Tuning an antibody against a bacterial YozE SAM-like domain

The target is a bacterial YozE SAM-like domain-containing protein, or possibly one domain of it: MSFYRFMKNFEGEKSHFGDLFEGMKDINFPENITTPREIMEKFQHWLQEPSLHDTIQDAIKQYQNK

The starting binder is an antibody Fv: VH: QVQLVQSGAEVKKPGSSVKVSCEASGVTFRKSRFSWVRQAPGQGLEWMGGIIPLLGEINYAQKFQGRVTITADGLTSTVYMELSRLRSEDTAVYFCARRPIFKNLYSPYPVIWGQGTMVTVSA VL: DIQMTQSPSSLSASVGDRVTITCRASQSIGKYLNWYQQKPGKAPSLLIFSSSRLASGVPSRFSGSGSGTDFTLTISSLQPEDFATYYCQQRFSNRYTFGQGTKVEIK

A model of the two together, with the target as the first chain:
């Protein structure tokens, strides 16, 4: 299961993950990415925003523990 | 404190082109989605296209494909819309609008509009 | 492109009335639907985003609902300042589209 499909489970939720998925859809986040390295590369331009960076790291952690 | 200030009104002849500017103030220019939306007198809103400056992603409404060009200049934080081969039915107010790509969960979903630019196409 | 159809095109109502405006998408758009209010001579302003979430500063008499293809904007008790034209807009695709608008006139 790709990271995009994992995060799609939060679509429509009023939550940090729901809002993260909305932005991922907005930027056409690849639907086939599965590794933390690929995920971080796609988010690289947003990592300087601390709350967003923390949300992305938490999402990757939960994805890895699925 | 995102603010969008558009260029002034223009009067154009049929067959010519117009280029409208939209200058954004704020720290999130590159990480925003900008849209161009027009409204002919007495008519509804019509989305023309949009751009994400950071990604260079540009999308045009099917109706305007081939006539509209949207560009962004990160040095001046300005988005441009150029419409070519103008006709009288292109007479409208042209708006730019901006929203962030990613937002804080508990913040409002801000959509900020420019003041509009009247473009009149007449012989 | 995804077509958005609003109903009615216009309506007249009295202060205090409950007003309902509908918007139908030509395909499922999930909850990726915004509502805008536009007063004459002004730029539009965001009223509701993601089908049902109120924008900052919007009075609680405004509410939105719907998912998929059918969406509703409701004004529970119409006020004189609600005279405006209302537009739905889908953002499911990156080629946004607006409904044709609904003009609300106060009697």
């Amino acid at each position: 299961m790709s990271f995009y499909r994992f995060m799609k489970n939060f679509e429509g939720e009023k939550s940090h993950f729901g809002d993260l998925f909305e932005g991922m859809k907005d930027i056409n986040f690849p639907e086939n990415i599965t590794t933390p390295r690929e995920i971080m590369e796609k988010f690289q331009h947003w990592l300087q925003e601390p709350s967003l960076h923390d949300t992305i790291q938490d999402a990757i952690k939960q994805y890895q523990n699925k | 404190q995102v603010q969008l200030v558009q260029s002034g009104a223009e009067v154009k002849k049929p067959g010519s082109s117009v280029k409208v500017s939209c200058e954004a103030s704020g720290v999130t220019f590159r990480k925003s989605r900008f849209s161009w939306v027009r409204q002919a007198p007495g008519q509804g809103l019509e989305w023309m296209g949009g751009i994400i400056p950071l990604l260079g992603e540009i999308n045009y409404a099917q109706k305007f494909q081939g006539r509209v060009t949207i560009t962004a200049d990160g040095l001046t934080s300005t988005v441009y819309m150029e419409l070519s081969r103008l006709r009288s039915e292109d007479t409208a107010v042209y708006f730019c609008a901006r929203r962030p790509i990613f937002k804080n969960l508990y913040s409002p979903y801000p959509v900020i509009w420019g003041q509009g630019t009247m473009v009149t196409v007449s012989a | 492109d995804i077509q958005m159809t609003q109903s009615p095109s216009s309506l007249s109502a009295s202060v205090g009335d409950r007003v309902t405006i509908t918007c139908r998408a030509s395909q499922s758009i999930g909850k990726y639907l915004n509502w805008y209010q536009q007063k004459p001579g002004k730029a539009p302003s965001l009223l509701i985003f993601s089908s049902s979430r109120l924008a900052s500063g919007v009075p609680s008499r405004f509410s939105g609902s719907g998912s998929g293809t059918d969406f509703t904007l409701t004004i529970s008790s119409l006020q004189p300042e609600d005279f405006a034209t209302y537009y739905c807009q889908q953002r499911f695709s990156n080629r946004y589209t607006f409904g044709q608008g609904t003009k609300v006139e106060i009697k």

Binder residues are marked HC (heavy chain) or LC (light chain), and unmarked residues belong to the target. Numbering runs sequentially along each chain, rather than by an antibody scheme.

The site centers on the helical stretch from D19 to I27. Its D19, E22 and D26 offer negative charge, while L20, G23, M24 and I27 form a nonpolar surface with helical F43 and L52 and the loop residue W46. Loops also contribute E11, G12, K14, N28 and H45. At the start, CDR-H3 lies against both the nonpolar surface and the acids, CDR-H1 and CDR-H2 reach H45 and W46, and the light chain faces E11, K14, D19, E22 and K25.

All structures and outcomes here are computed, and none has been confirmed by experiment. Each round alters the running best, initially the starting Fv, and is compared with it.

Round 1. LC R91→A, in CDR-L3, is computed to be strongly unfavorable. The arginine forms a salt bridge with E22, and with alanine the model cannot place the antibody reliably. A methyl group has neither the reach nor the charge to pair with glutamate, which suggests that this bridge helps anchor the light chain.

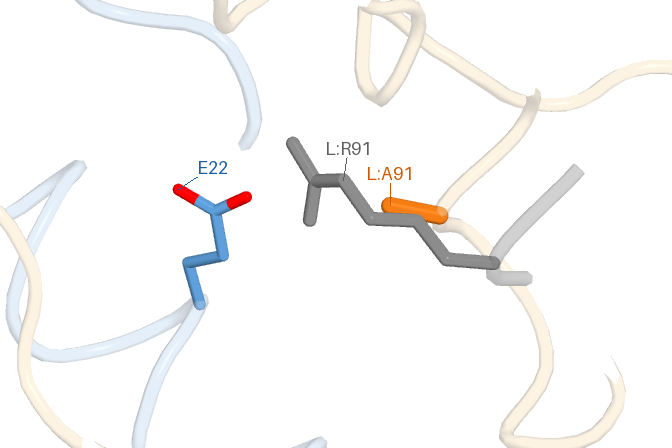
LC R91→A beside E22, with the old side chain gray, the new one orange and target residues blue, as in all the close-ups. Throughout, dashed lines are the polar contacts of just the one model drawn; a bond that most other predictions lack is treated as absent in the text.

Round 2. HC L54→G, in CDR-H2, is predicted to destabilize the complex. Leucine rests against the rings of H45 and W46, whereas glycine only grazes H45. HC R30 gains a backbone hydrogen bond to W46, but HC K31 loses its bond to the H45 backbone and HC R33 its salt bridge with D26. The aromatic pair seems to need a side chain covering it, so leucine stays.

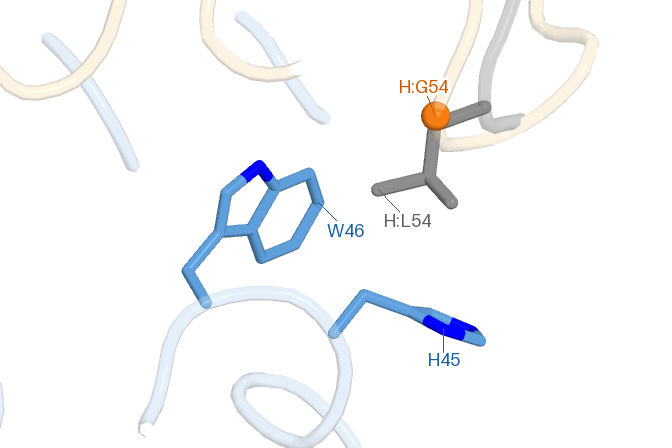
HC L54→G with H45 and W46.

Round 3. With HC K103→S / LC Y32→R, the antibody is less likely to bind, by the model. In CDR-H3, serine gives up the lysine's salt bridges with D19 and E22 and finds no lasting partner. In CDR-L1, arginine trades the tyrosine's hydrogen bond to E11 for bridges with E22 and D26, while bringing positive charge close to K25. HC K31 and HC R33 also lose salt bridges. The new ion pairs apparently fail to cover these costs, though neither substitution can be blamed alone.

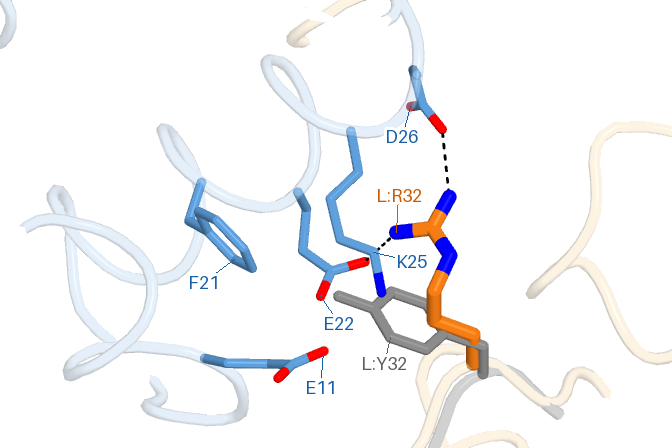
LC Y32→R with E11, F21, E22, K25 and D26.

Round 4. HC L105→P, in CDR-H3, is computed to be favorable and becomes the running best. Leucine and proline both lie against H16, and the only gain elsewhere is HC K31 packing against H45, so the contacts explain little. Proline restricts backbone rotation and may hold the loop in a shape that suits the site.

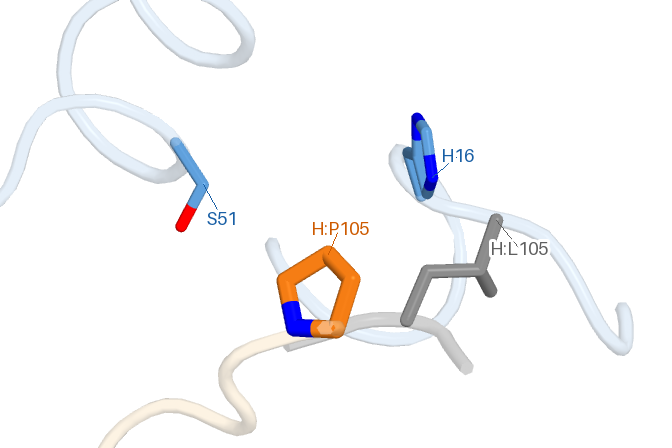
HC L105→P with H16 and S51, the old binder superimposed on the new pose.

Round 5. HC R99→I, in CDR-H3, is predicted to destabilize the complex severely. Arginine pairs with D26, and the isoleucine variant has no dependable binding arrangement. A branched hydrocarbon cannot compensate a carboxylate's charge, so this helix probably needs a positive partner at D26 as well as at E22.

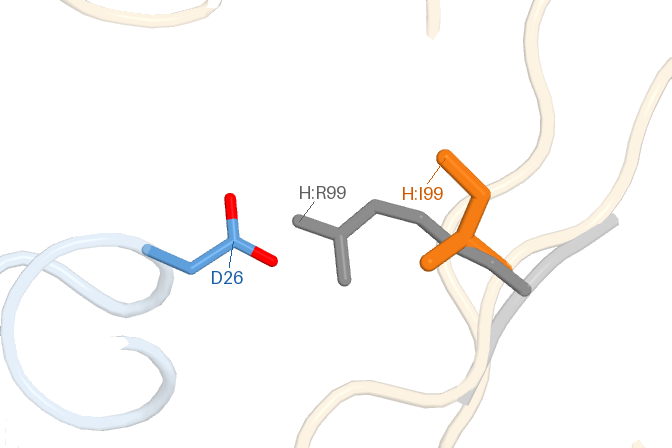
HC R99→I with D26.

Round 6. HC K103→S / LC Y32→L makes binding much less likely, by the model. Serine scarcely reaches D19, against which the lysine packs in the running best. Leucine lacks the tyrosine's hydroxyl and broad ring, losing the hydrogen bond to E11 and the packing against E11, E22 and K25. The antibody shifts, and LC F92 no longer rests on K25. Round 3 shares the serine and suffers less, hinting that leucine suits this charged surface even less than arginine does.

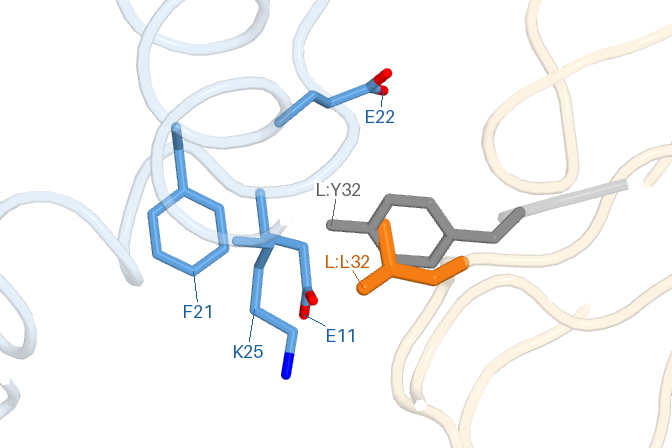
LC Y32→L with E11, F21, E22 and K25.

Round 7. For LC N94→Y, in CDR-L3, the computed effect is strongly unfavorable. Asparagine only brushes D26 and N28, yet with tyrosine the model settles on no trustworthy complex. Lost contacts hardly explain this. The large ring may crowd the edge of the site or disturb its own loop.

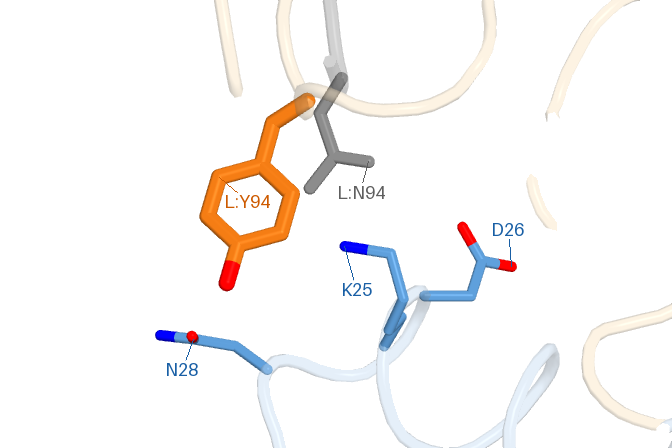
LC N94→Y with K25, D26 and N28.

Round 8. HC I101→L / HC K103→F, both in CDR-H3, is predicted to stabilize the complex, and the pair joins HC P105 in the running best. Isoleucine contacts G23 and W46, while leucine keeps W46 and reaches D26 and I27. Phenylalanine extends the lysine's packing from D19 to E22, and its backbone hydrogen-bonds to D26. HC E57 gains a hydrogen bond to N28, although HC K31 and HC R33 lose their salt bridges with E49 and D26. A closer fit along the helix plausibly outweighs those losses, but the credit cannot be divided between the substitutions.

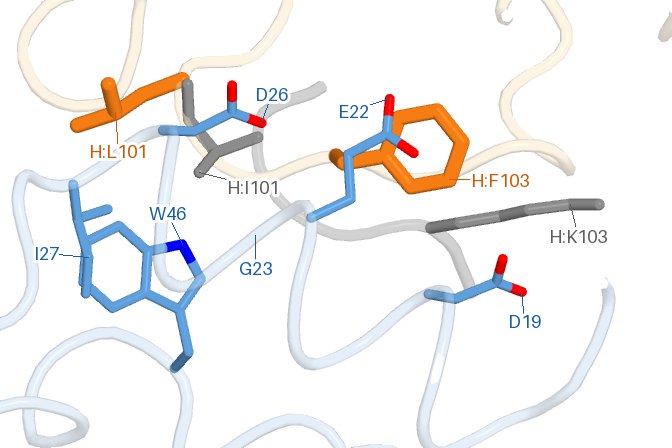
HC I101→L / HC K103→F with D19, E22, G23, D26, I27 and W46.

Round 9. HC L101→S / LC R53→Y is computed to be highly unfavorable, and the antibody's placement becomes uncertain. Small, polar serine is ill equipped to replace leucine against I27 and W46. In CDR-L2, tyrosine removes the charge that pairs with D19, even if it also removes a like charge near K14. Either substitution could be responsible.

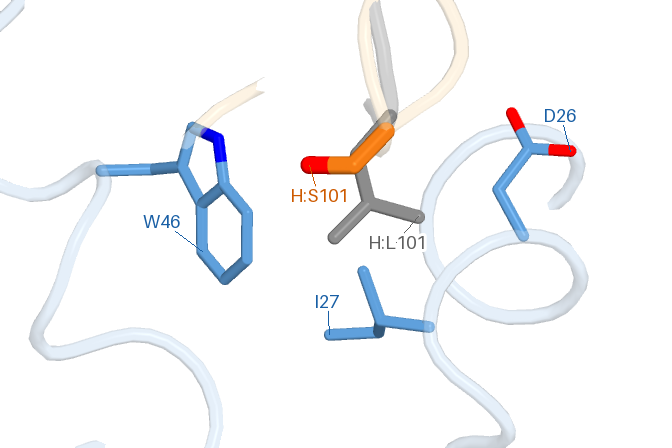
HC L101→S with D26, I27 and W46, the variant superimposed on the earlier design's pose.

Round 10. The model rates HC P105→S as less likely to bind. In the running best, proline now packs against D19, which serine barely reaches. HC F103 loses its backbone hydrogen bond to D26, and the return of the HC R33 bridge with D26 does not rescue the design. This fits the idea that proline supports the shape of the surrounding loop.

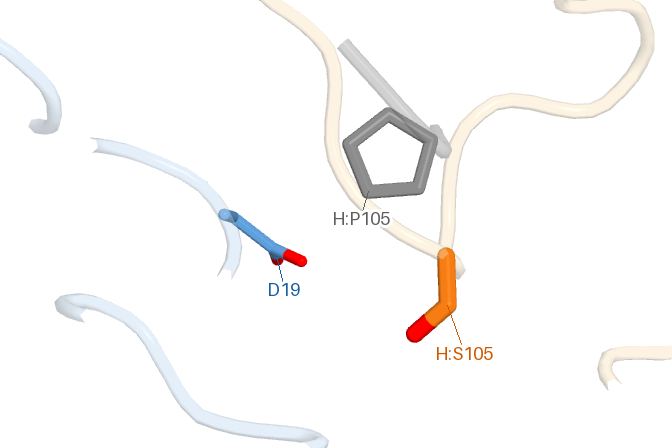
HC P105→S with D19.

Round 11. HC Y106→F / LC F92→I is predicted to destabilize the complex greatly. In CDR-H3, tyrosine has only a glancing contact with D19, while phenylalanine settles against S51 and L52, and HC N104 gains a hydrogen bond to E49. In CDR-L3, isoleucine loses the phenylalanine's backbone hydrogen bond to K25 and has no stable contact. LC R53 also stops packing against K14. The heavy chain may be gaining at the light chain's expense, though the individual effects are unresolved.

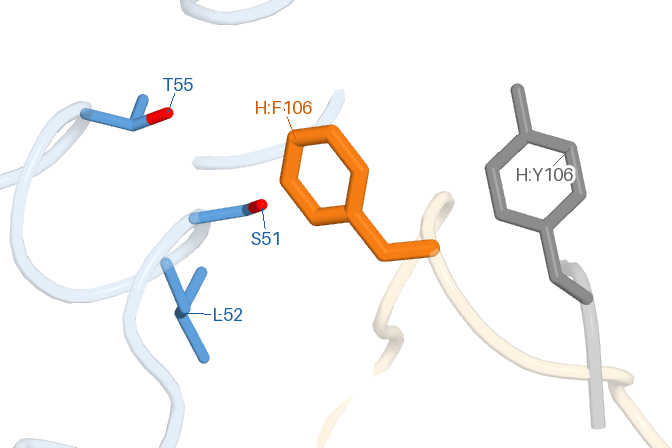
HC Y106→F with S51, L52 and T55, the old binder superimposed on the new pose.

Round 12. A large unfavorable effect is computed for HC F102→L, in CDR-H3. Phenylalanine spans L20, G23, I27, F43, W46 and L52, with glycine's lack of a side chain leaving room for the ring. Leucine no longer reaches L20 or L52, and neighboring HC F103 loses its contacts with E22 and D26. Some new packing elsewhere does not compensate. Being nonpolar is apparently not enough here without the size and shape to fill the pocket.

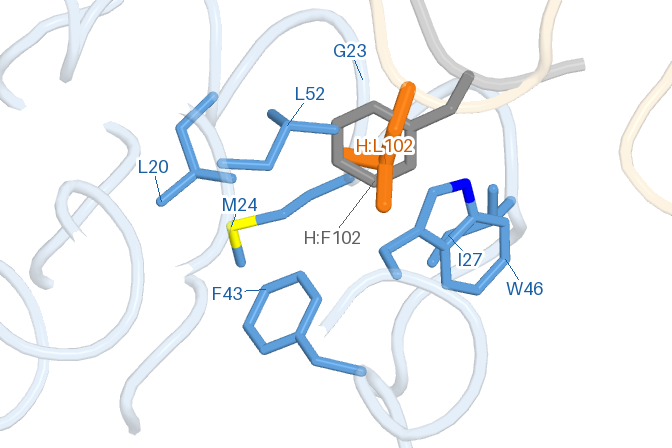
HC F102→L with L20, G23, M24, I27, F43, W46 and L52.

Round 13. HC K31→H / LC R53→Y is far less likely to bind, by the model, and yields no credible arrangement. The CDR-H1 lysine packs against H45 and hydrogen-bonds to its backbone, which the shorter, mostly neutral histidine may be unable to do. The tyrosine is shared with round 9, casting suspicion on the loss of the D19 bridge without isolating it.

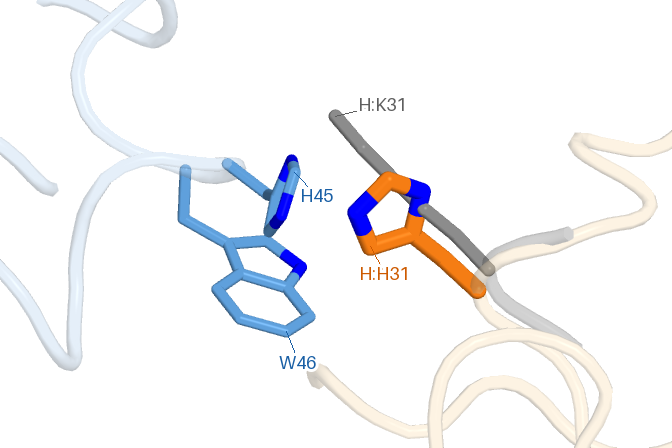
HC K31→H with H45 and W46, the variant superimposed on the earlier design's pose.

Round 14. HC P105→K / LC S50→N is computed to be unfavorable. In CDR-L2, asparagine turns the serine's faint contact with E22 into a hydrogen bond. Lysine, however, holds no consistent contact where proline meets D19. As in round 10, HC F103 loses its backbone bond to D26 while HC R33 regains its bridge. The repeated pattern points toward the missing proline, leaving the asparagine's own value unknown.

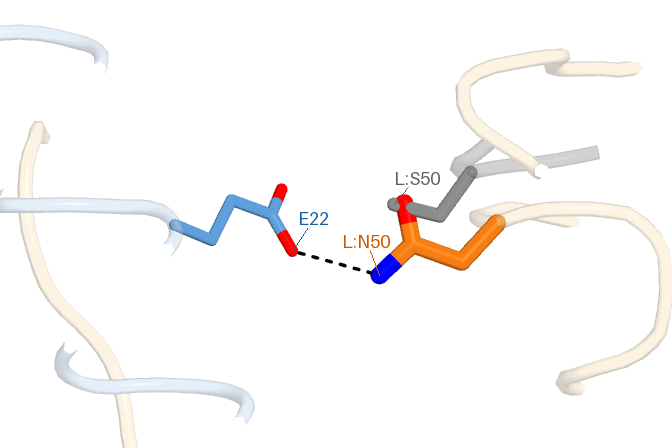
LC S50→N with E22.

Round 15. HC F102→Y is predicted to destabilize the complex sharply, leaving no reliable model of the bound antibody. The only addition is a hydroxyl on the ring that sits among L20, I27, F43, W46 and L52. This nonpolar pocket probably offers it too little room or no hydrogen-bond partner.

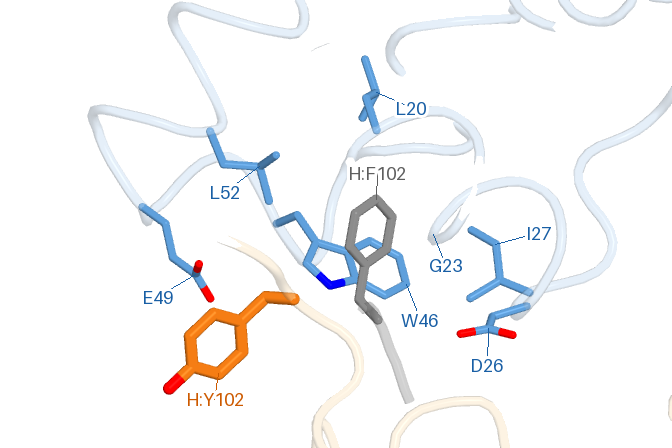
HC F102→Y with L20, G23, D26, I27, W46, E49 and L52.

Round 16. By the model, HC F102→K / LC Y32→H leaves the antibody much less likely to bind, and its position cannot be established. Lysine would bring a charge into the nonpolar pocket, and histidine may fall short of the tyrosine's hydrogen bond to E11. Rounds 12 and 15 suggest that losing the phenylalanine could suffice, although histidine may contribute.

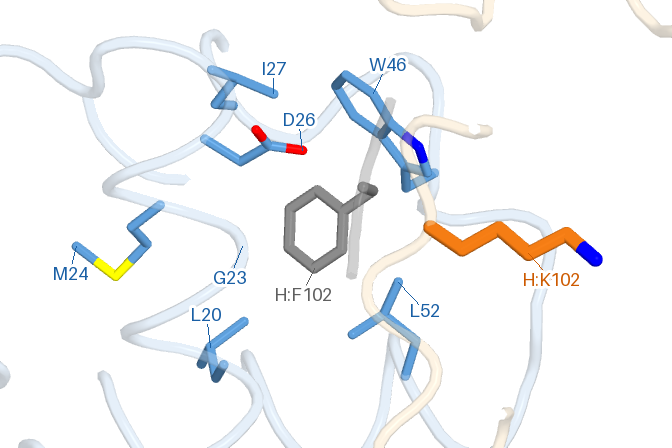
HC F102→K with L20, G23, M24, D26, I27, W46 and L52.

Round 17. HC R33→E / LC R53→I is computed to be very unfavorable, with no convincing complex. The CDR-H1 arginine hydrogen-bonds to the D26 backbone, and glutamate would remove that donor and put negative charge near an acid. Isoleucine cannot keep the salt bridge with D19. Both substitutions plausibly work against the acidic helix, and their effects cannot be separated.

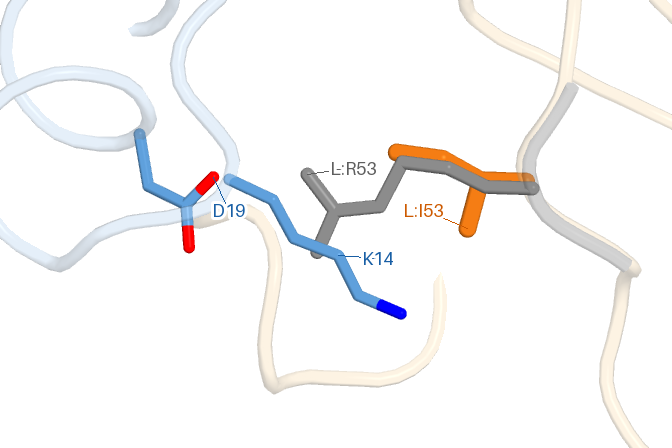
LC R53→I with K14 and D19, the variant superimposed on the earlier design's pose.

The best design overall comes from round 8 and carries HC I101→L / HC K103→F / HC L105→P. It is predicted to bind better than the starting Fv, and its interface is modelled with confidence.

Its sequence is: VH: QVQLVQSGAEVKKPGSSVKVSCEASGVTFRKSRFSWVRQAPGQGLEWMGGIIPLLGEINYAQKFQGRVTITADGLTSTVYMELSRLRSEDTAVYFCARRPLFFNPYSPYPVIWGQGTMVTVSA VL: DIQMTQSPSSLSASVGDRVTITCRASQSIGKYLNWYQQKPGKAPSLLIFSSSRLASGVPSRFSGSGSGTDFTLTISSLQPEDFATYYCQQRFSNRYTFGQGTKVEIK

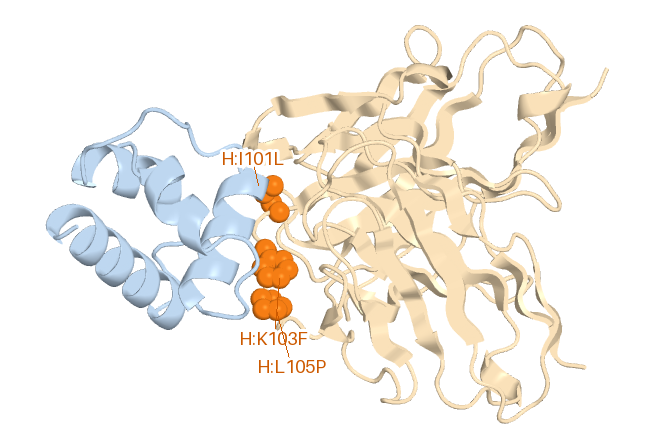
The whole final complex, with the target pale blue, the binder pale orange and side chains that differ from the start as orange spheres.

For this target, the predictions favor a filled nonpolar pocket flanked by well-placed positive charges. HC 102 calls for phenylalanine, since both the smaller leucine and the hydroxyl-bearing tyrosine fare much worse. Around it, they favor HC L101 and HC F103 together along the helix, proline at HC 105, and leucine at HC 54 to cover H45 and W46.

The acids are best met by LC R91 at E22 and HC R99 at D26, each supported by a single substitution. Paired substitutions give weaker support for keeping LC R53 at D19, LC Y32 at E11, LC F92 at K25, HC K31 at H45 and HC R33 at the D26 backbone.

The predictions discourage polar or charged groups in the pocket, uncharged replacements for the anchoring arginines, and a bulky ring at LC 94. They also give no reason to pursue salt bridges for their own sake: the best design has lost some from the start, and variants that add or restore one can still fare worse.